# Nanobody edits against a coral glycerol-3-phosphate O-acyltransferase 2

The starting design is a 123-residue nanobody that lies across a surface of helices and loops on its target, annotated as glycerol-3-phosphate O-acyltransferase 2 from Scleractinia. All structures and binding effects are computer predictions, not measurements. Residues are numbered sequentially along each chain, without an antibody numbering scheme.

Target sequence (possibly a single domain): MAILDSYQRKAKITTSMLNYLEGVTCNEVTGALYAFPRVHLPQKAIEEAKLNNCTPDEFYCWQMLEATGITPVPGTMFGQKQGTHHFRLTILHSEEKVAAMYDIISRFHKEFMLKYKDEEETEQ

Starting nanobody: QVQLQESGGGLVQAGGSLRVSCAASGRTSNIILMAWFRQAPGKEREFLAAMDSLDVEDYGDSVRGRFTISRDYAKNSVDLQLDGLRPEDTAVYYCAAYSVRRSGKRPRFKIYWGQGTQVTVSS

Computed backbone of the complex, before any changes:
Amino acid sequence: MAILDSYQRKAKITTSMLNYLEGVTCNEVTGALYAFPRVHLPQKAIEEAKLNNCTPDEFYCWQMLEATGITPVPGTMFGQKQGTHHFRLTILHSEEKVAAMYDIISRFHKEFMLKYKDEEETEQ
Amino acid sequence: QVQLQESGGGLVQAGGSLRVSCAASGRTSNIILMAWFRQAPGKEREFLAAMDSLDVEDYGDSVRGRFTISRDYAKNSVDLQLDGLRPEDTAVYYCAAYSVRRSGKRPRFKIYWGQGTQVTVSS
């Protein structure tokens, strides 16, 4: 019972943190050891992935690995709707380490999105 | 550095079963997840099942309950048991492996694909 409750708290933390990131949506994690968020990648990142002979989700996961040491699995290895991109993260760490890990991911994600943001003016 | 060999395809009547196997060779210690896909002529590649290094299983919606993924540690293979086969399951079945190498100055990853094994289900 205590182990199941800890997983539920970790799942809630994971879902909340991932849904807070720009361009990321994540369904509630249920009974699983991992989360499978969707990420909306900028066009420049999609183009850079092509230059590196990988899919956009492979490119995103590669950049996360290089920047943080965290090893997500690209959505290419799973079922995902054509035109969407996902990555898989495990949630086996302690509640404190899960929160710290997502702080690291959040910093990476913000830097990634800024690096590949289109240069056109934003809407207002 | 990783080579994948699928086997076990063939012709089977509707309602029948087959077991397809994916043997990995080469630098397999870096593989963290293996998956099965299929592709029929004129259709997009479809995800069937995956198994990671913790033996966590994932299944595609269209095959959940009919297909079972398993690992054979002695053969270093990941197998897919195909039960309740229907003519629409006719396709080439492909194995894929996600490999991450952390040695050296930069970590690297690669997805390896097998050549596929044909499964044909007659009505």

Binder L33, F37, F47 and A50 gather around target M77 and F78, while binder D52 and D58 form salt bridges with target R88. CDR3 reaches across the target's E58–E66 helix and T71–P74 loop.

## 1. S99→A and F109→L

This pair of CDR3 edits is computed to be favorable. Position 99 makes no lasting contact either way. F109 lay against target E58 and W62, whereas leucine meets target C61, L65 and T71, and binder I111 gains a backbone hydrogen bond to target E58. The smaller side chain may seat the loop better, though the edits are not separated here. Both carry forward.

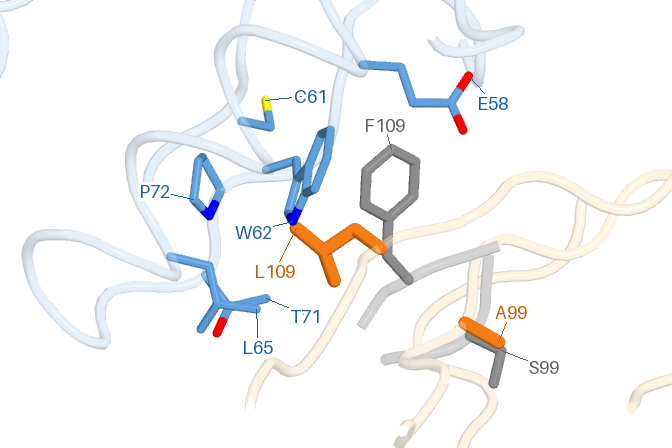
F109→L and S99→A near target C61, W62 and L65, with old side chains gray, new ones orange and target residues blue. In every panel, a dashed line is a polar contact in that particular model; a bond that most other predictions lack is treated as absent in the text.

## 2. Y98→F and R108→K

These CDR3 edits are expected to hurt badly, leaving no reliable binding mode. Y98 hydrogen-bonded to the backbone of target P72, and R108 to that of target N52 while resting on target W62. Phenylalanine lacks the hydroxyl and lysine the flat guanidinium group, but neither loss can be singled out. Both are dropped.

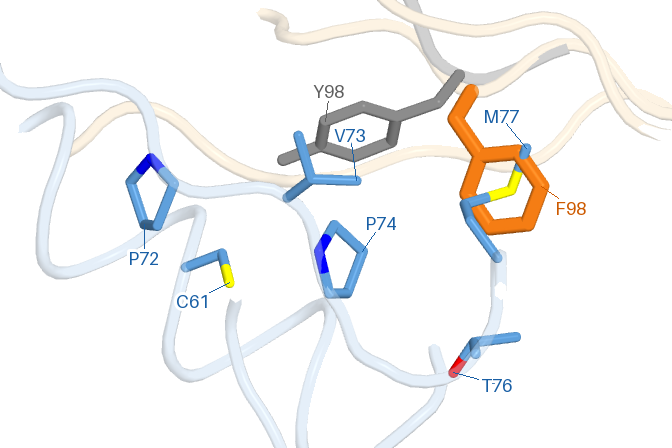
Y98→F, overlaid on the earlier pose, beside target P72, V73 and P74.

## 3. L33→E and D52→F

The mutant is computed to be unfavorable and is discarded. In CDR1, E33 gives up leucine's contacts with target M77 and F78, meeting target V73 and forming a salt bridge with R88. In CDR2, F52 trades aspartate's salt bridge for packing against target F78 and R88. Binder A50 also loses target F78. Swapping the nonpolar and acidic roles apparently suits this patch less well.

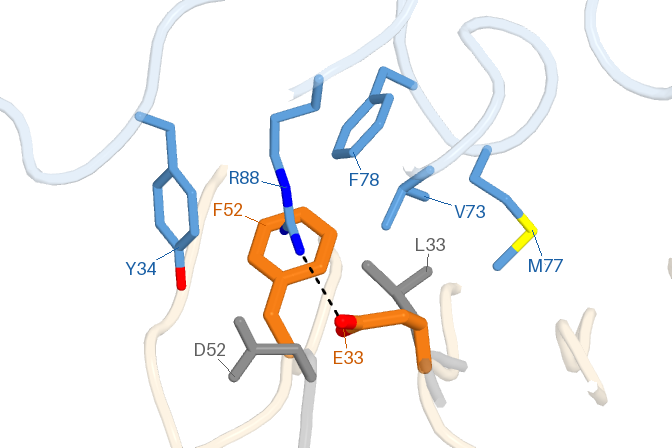
L33→E and D52→F around target M77, F78 and R88.

## 4. A96→L and I111→Y

A large unfavorable effect is computed for these CDR3 edits, and the nanobody cannot be placed with confidence. A96 touched target M77, and I111 fitted against target E58, T76 and M77. Both replacements are bulkier, so crowding is plausible. Neither is kept.

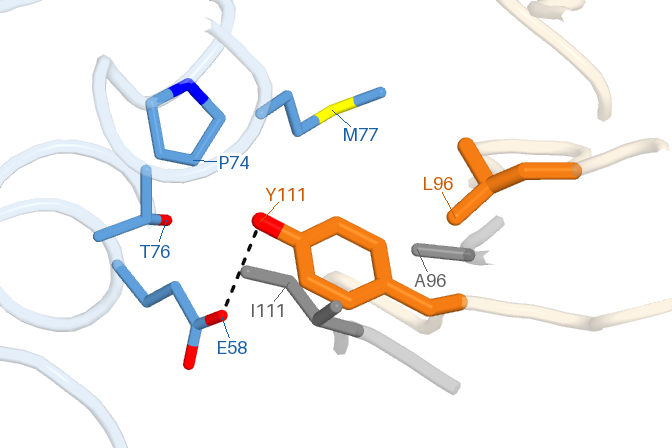
I111→Y and A96→L near target E58, T76 and M77.

## 5. D58→E and K110→R

Together these edits are expected to help, and they join the best design so far. Both preserve charge. Before and after, binder position 58 in CDR2 only grazes target F78, and position 110 in CDR3 only grazes target E58. Binder R102 regains its starting hydrogen bond to target T71, but the edited residues' own contacts do not explain the gain.

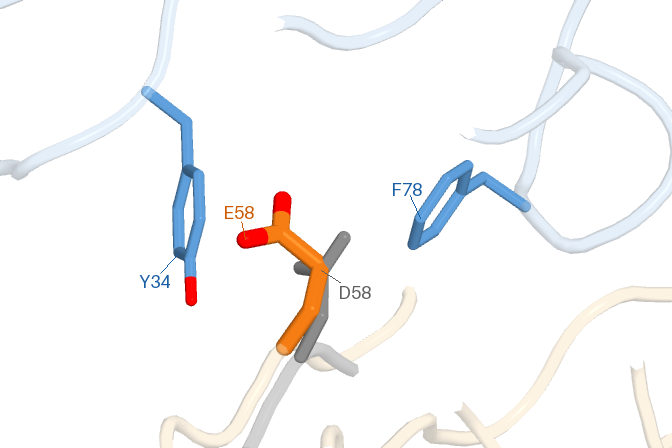
D58→E beside target Y34 and F78.

## 6. V56→Y and A96→M

This combination is expected to hurt severely and is rejected, with no dependable pose emerging. V56 in CDR2 rested on target Y34, and A96 on target M77. As in mutant 4, a larger residue at 96 may crowd the methionine, although the new tyrosine could also be responsible.

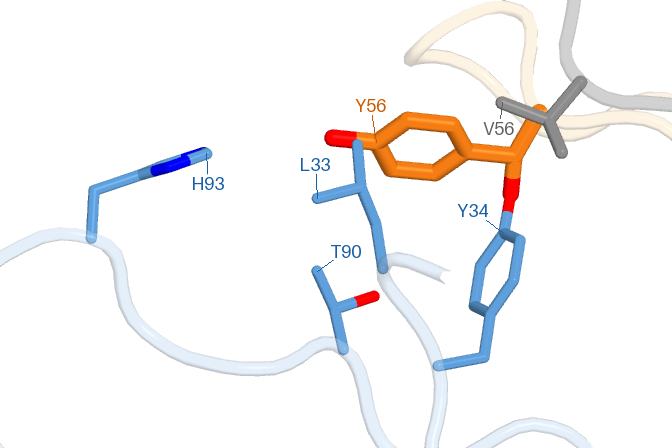
V56→Y near target L33, Y34 and H93.

## 7. L33→Q, A35→G, L54→I and R110→Y

The set is computed to be unfavorable and is not retained. Q33 keeps target F78 and hydrogen-bonds to target R88, but loses target M77. The other edits involve marginal contacts: G35 still brushes target M77, I54 now brushes target Y34 and L92, and Y110 leaves target E58. As in mutant 3, a polar residue at 33 coincides with binder A50 losing target F78, suggesting a loosened hydrophobic cluster.

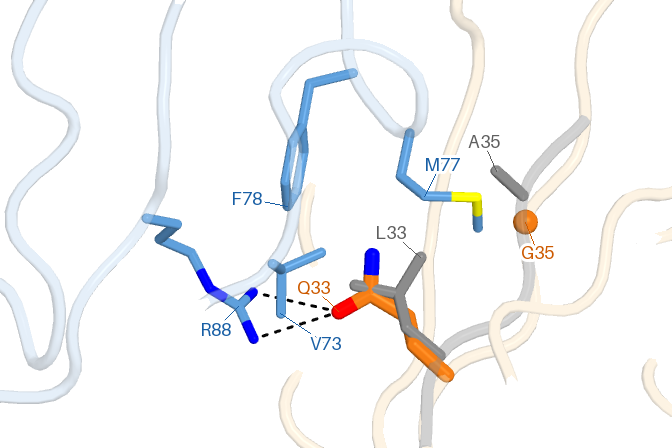
L33→Q and A35→G near target M77, F78 and R88.

## 8. D52→E

This single edit is expected to help and is adopted. Like aspartate, glutamate hydrogen-bonds to target Y34 and forms a salt bridge with target R88, and its extra reach may ease their geometry. Binder R102 gains a hydrogen bond to the backbone of target G69, and I111 reaches target P74, while A50 and V56 lose packing on target F78 and Y34, respectively.

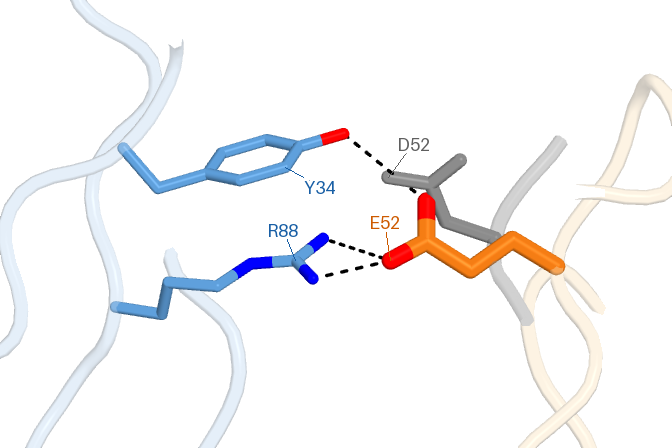
D52→E with target Y34 and R88.

## 9. S29→D, I32→V, L54→G and Y98→A

The combined effect is computed to be favorable, and all four edits carry forward. Positions 29, 32 and 54 have no persistent target contact before or after. A98 keeps target M77 but gives up tyrosine's hydrogen bond to target P72 and its packing on V73 and P74. CDR3 shifts, with L109 moving from target C61 and L65 to P74, and V100 from target T71 to L65. The contacts do not readily explain the gain, but the tyrosine's hydrogen bond is evidently dispensable here.

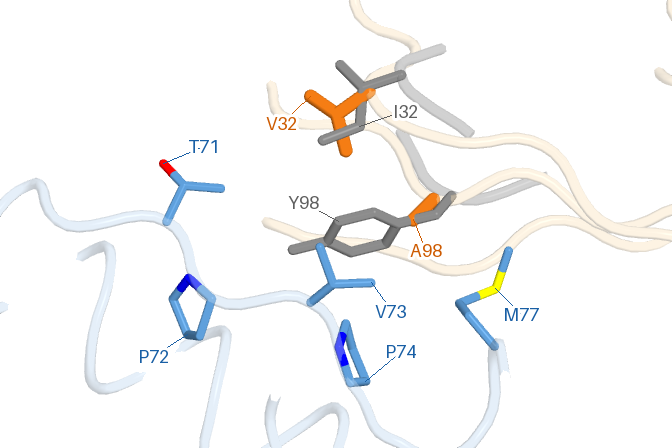
Y98→A and I32→V, shown with target P72, V73, P74 and M77.

## 10. E52→W, V56→I, V100→Y and R102→Y

These edits are expected to hurt greatly; the pose becomes uncertain and the mutant is dropped. Tryptophan cannot reproduce E52's salt bridge with target R88. V56 only skimmed target Y34, V100 rested on target L65, and R102 hydrogen-bonded to target T71. Lost charge pairing or added bulk could be the cause.

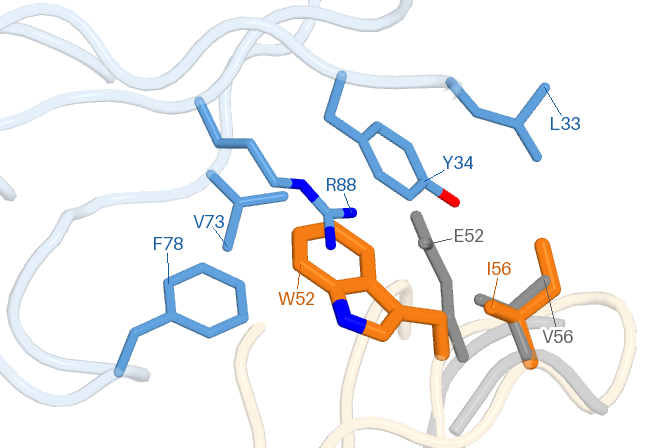
E52→W and V56→I, overlaid on the earlier pose, near target Y34 and R88.

## 11. L109→F

Restoring phenylalanine is computed to be unfavorable, so leucine stays. The ring keeps leucine's contacts with target W62 and P74 and adds target T71, which binder V100 now also meets. Extra contact brings no advantage. Consistent with mutant 1, the site seems to prefer a compact aliphatic side chain.

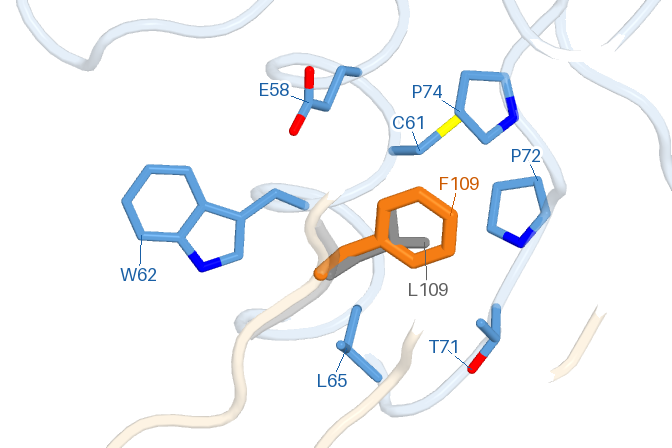
L109→F among target W62, T71 and P74.

## 12. R110→N and I111→M

This pair is expected to hurt substantially, yielding no trustworthy complex, and is set aside. R110 was peripheral, whereas I111 nestled against target E58, P74, T76 and M77, with a backbone hydrogen bond to E58. Flexible methionine may fit less well than branched isoleucine, though the lost charge at 110 could also matter.

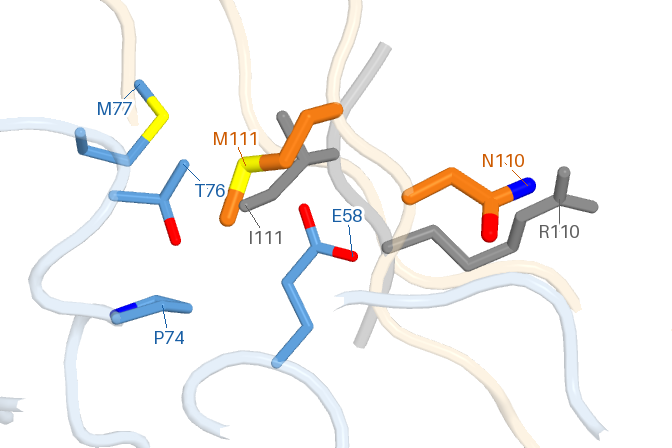
I111→M and R110→N near target E58, P74, T76 and M77.

## 13. L33→W, R102→L, P107→I and R108→K

The mutant is computed to be strongly unfavorable, with its placement unresolved, and is rejected. Tryptophan adds bulk where L33 met target M77 and F78, and leucine cannot make R102's hydrogen bond to target T71. P107 and R108 lay along the target helix at W62, L65 and E66, where proline may have fixed the loop's shape. No single cause stands out.

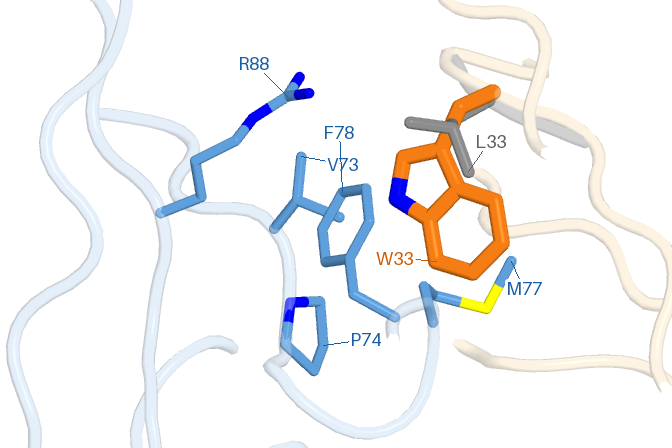
L33→W, overlaid on the earlier pose, beside target M77 and F78.

## 14. R102→L and L109→D

These edits are expected to hurt sharply, and no credible pose remains. Besides removing R102's side-chain hydrogen bond to target T71, they put a charge where L109 met target W62 and P74. Burying a carboxylate against such nonpolar surfaces is generally costly. Neither edit is kept.

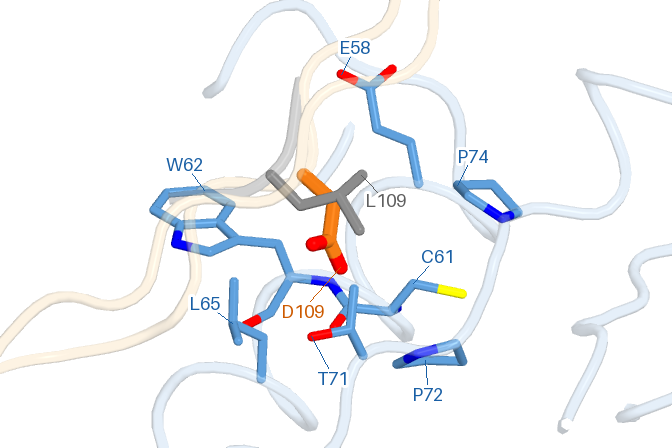
L109→D, overlaid on the earlier pose, near target W62 and P74.

## 15. L33→N, A50→I, A96→R and R108→K

The computed effect is highly unfavorable, with no convincing docked arrangement, so the mutant is discarded. L33, A50 and A96 all bordered target M77 or F78, and R108 lay on target W62. Added polarity and bulk probably disrupt the hydrophobic cluster. R108→K again accompanies a large loss, but is never tested alone.

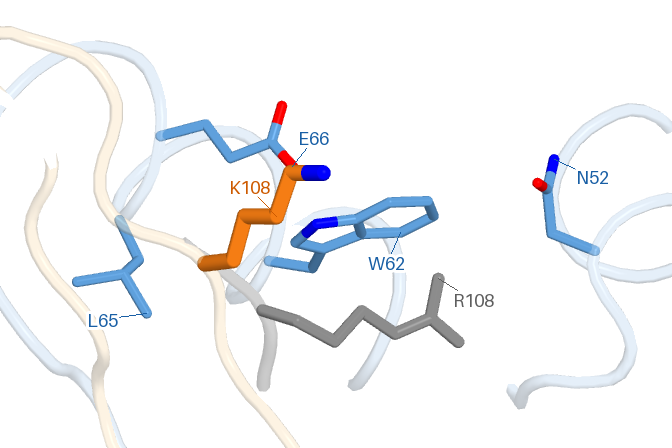
R108→K near target N52, W62 and E66.

## 16. E52→D and R102→Y

This pair is computed to be roughly neutral, and the best design so far stands. D52 retains the bonds to target Y34 and R88, while Y102 loses arginine's hydrogen bond to target T71. Binder L33 gains target V73 and L109 gains target C61, as binder E44 leaves target Q82. The bond from 102 thus appears optional, pointing toward other edits in mutants 10, 13 and 14.

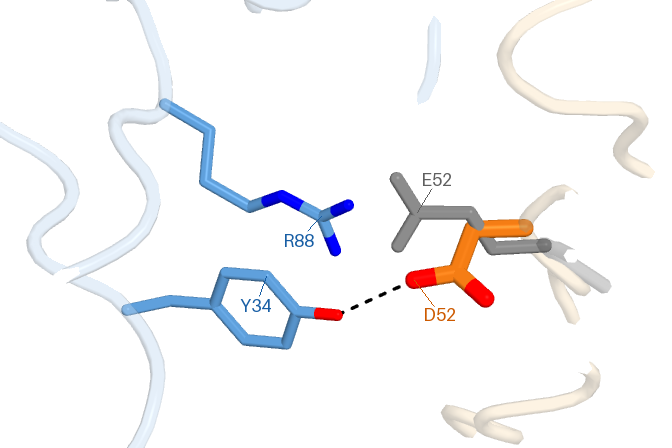
E52→D with target Y34 and R88.

## The final design and what the target favors

The best design overall is mutant 9, which carries S29→D, I32→V, D52→E, L54→G, D58→E, Y98→A, S99→A, F109→L and K110→R. Its predicted binding is much more favorable than that of the start, and its interface is modelled with confidence.

Final nanobody: QVQLQESGGGLVQAGGSLRVSCAASGRTDNIVLMAWFRQAPGKEREFLAAMESGDVEEYGDSVRGRFTISRDYAKNSVDLQLDGLRPEDTAVYYCAAAAVRRSGKRPRLRIYWGQGTQVTVSS

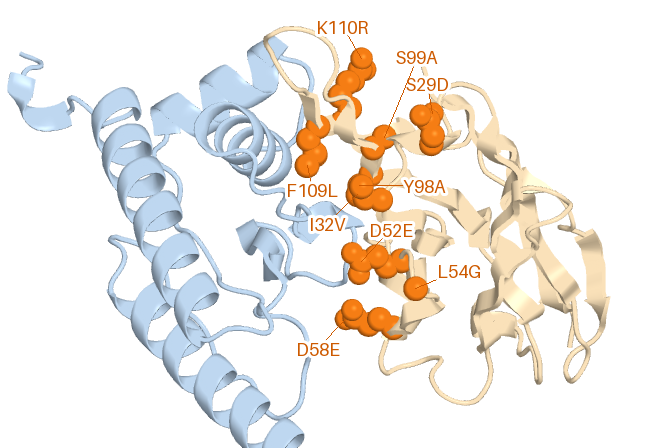
The whole final complex, with the target pale blue, the binder pale orange and side chains that differ from the start as orange spheres.

The predictions favor a close-fitting nonpolar cradle for target M77 and F78, built from binder L33, F37, F47 and small alanines at 50, 96 and 98. They favor an acid at binder 52 to engage target Y34 and R88, with glutamate ahead of aspartate when compared alone. In CDR3, they favor leucine at 109 against target W62 and P74, and isoleucine at 111 against target P74, T76 and M77. Binder P107 and R108 line the target helix, where R106 forms a salt bridge with target E66.

The predictions argue against polar residues at binder 33, aromatics at 52, a ring or negative charge at 109, added bulk at 96, and replacing R108 or I111. Apart from phenylalanine at 109, these cautions come from combined edits, so each individual effect remains an inference.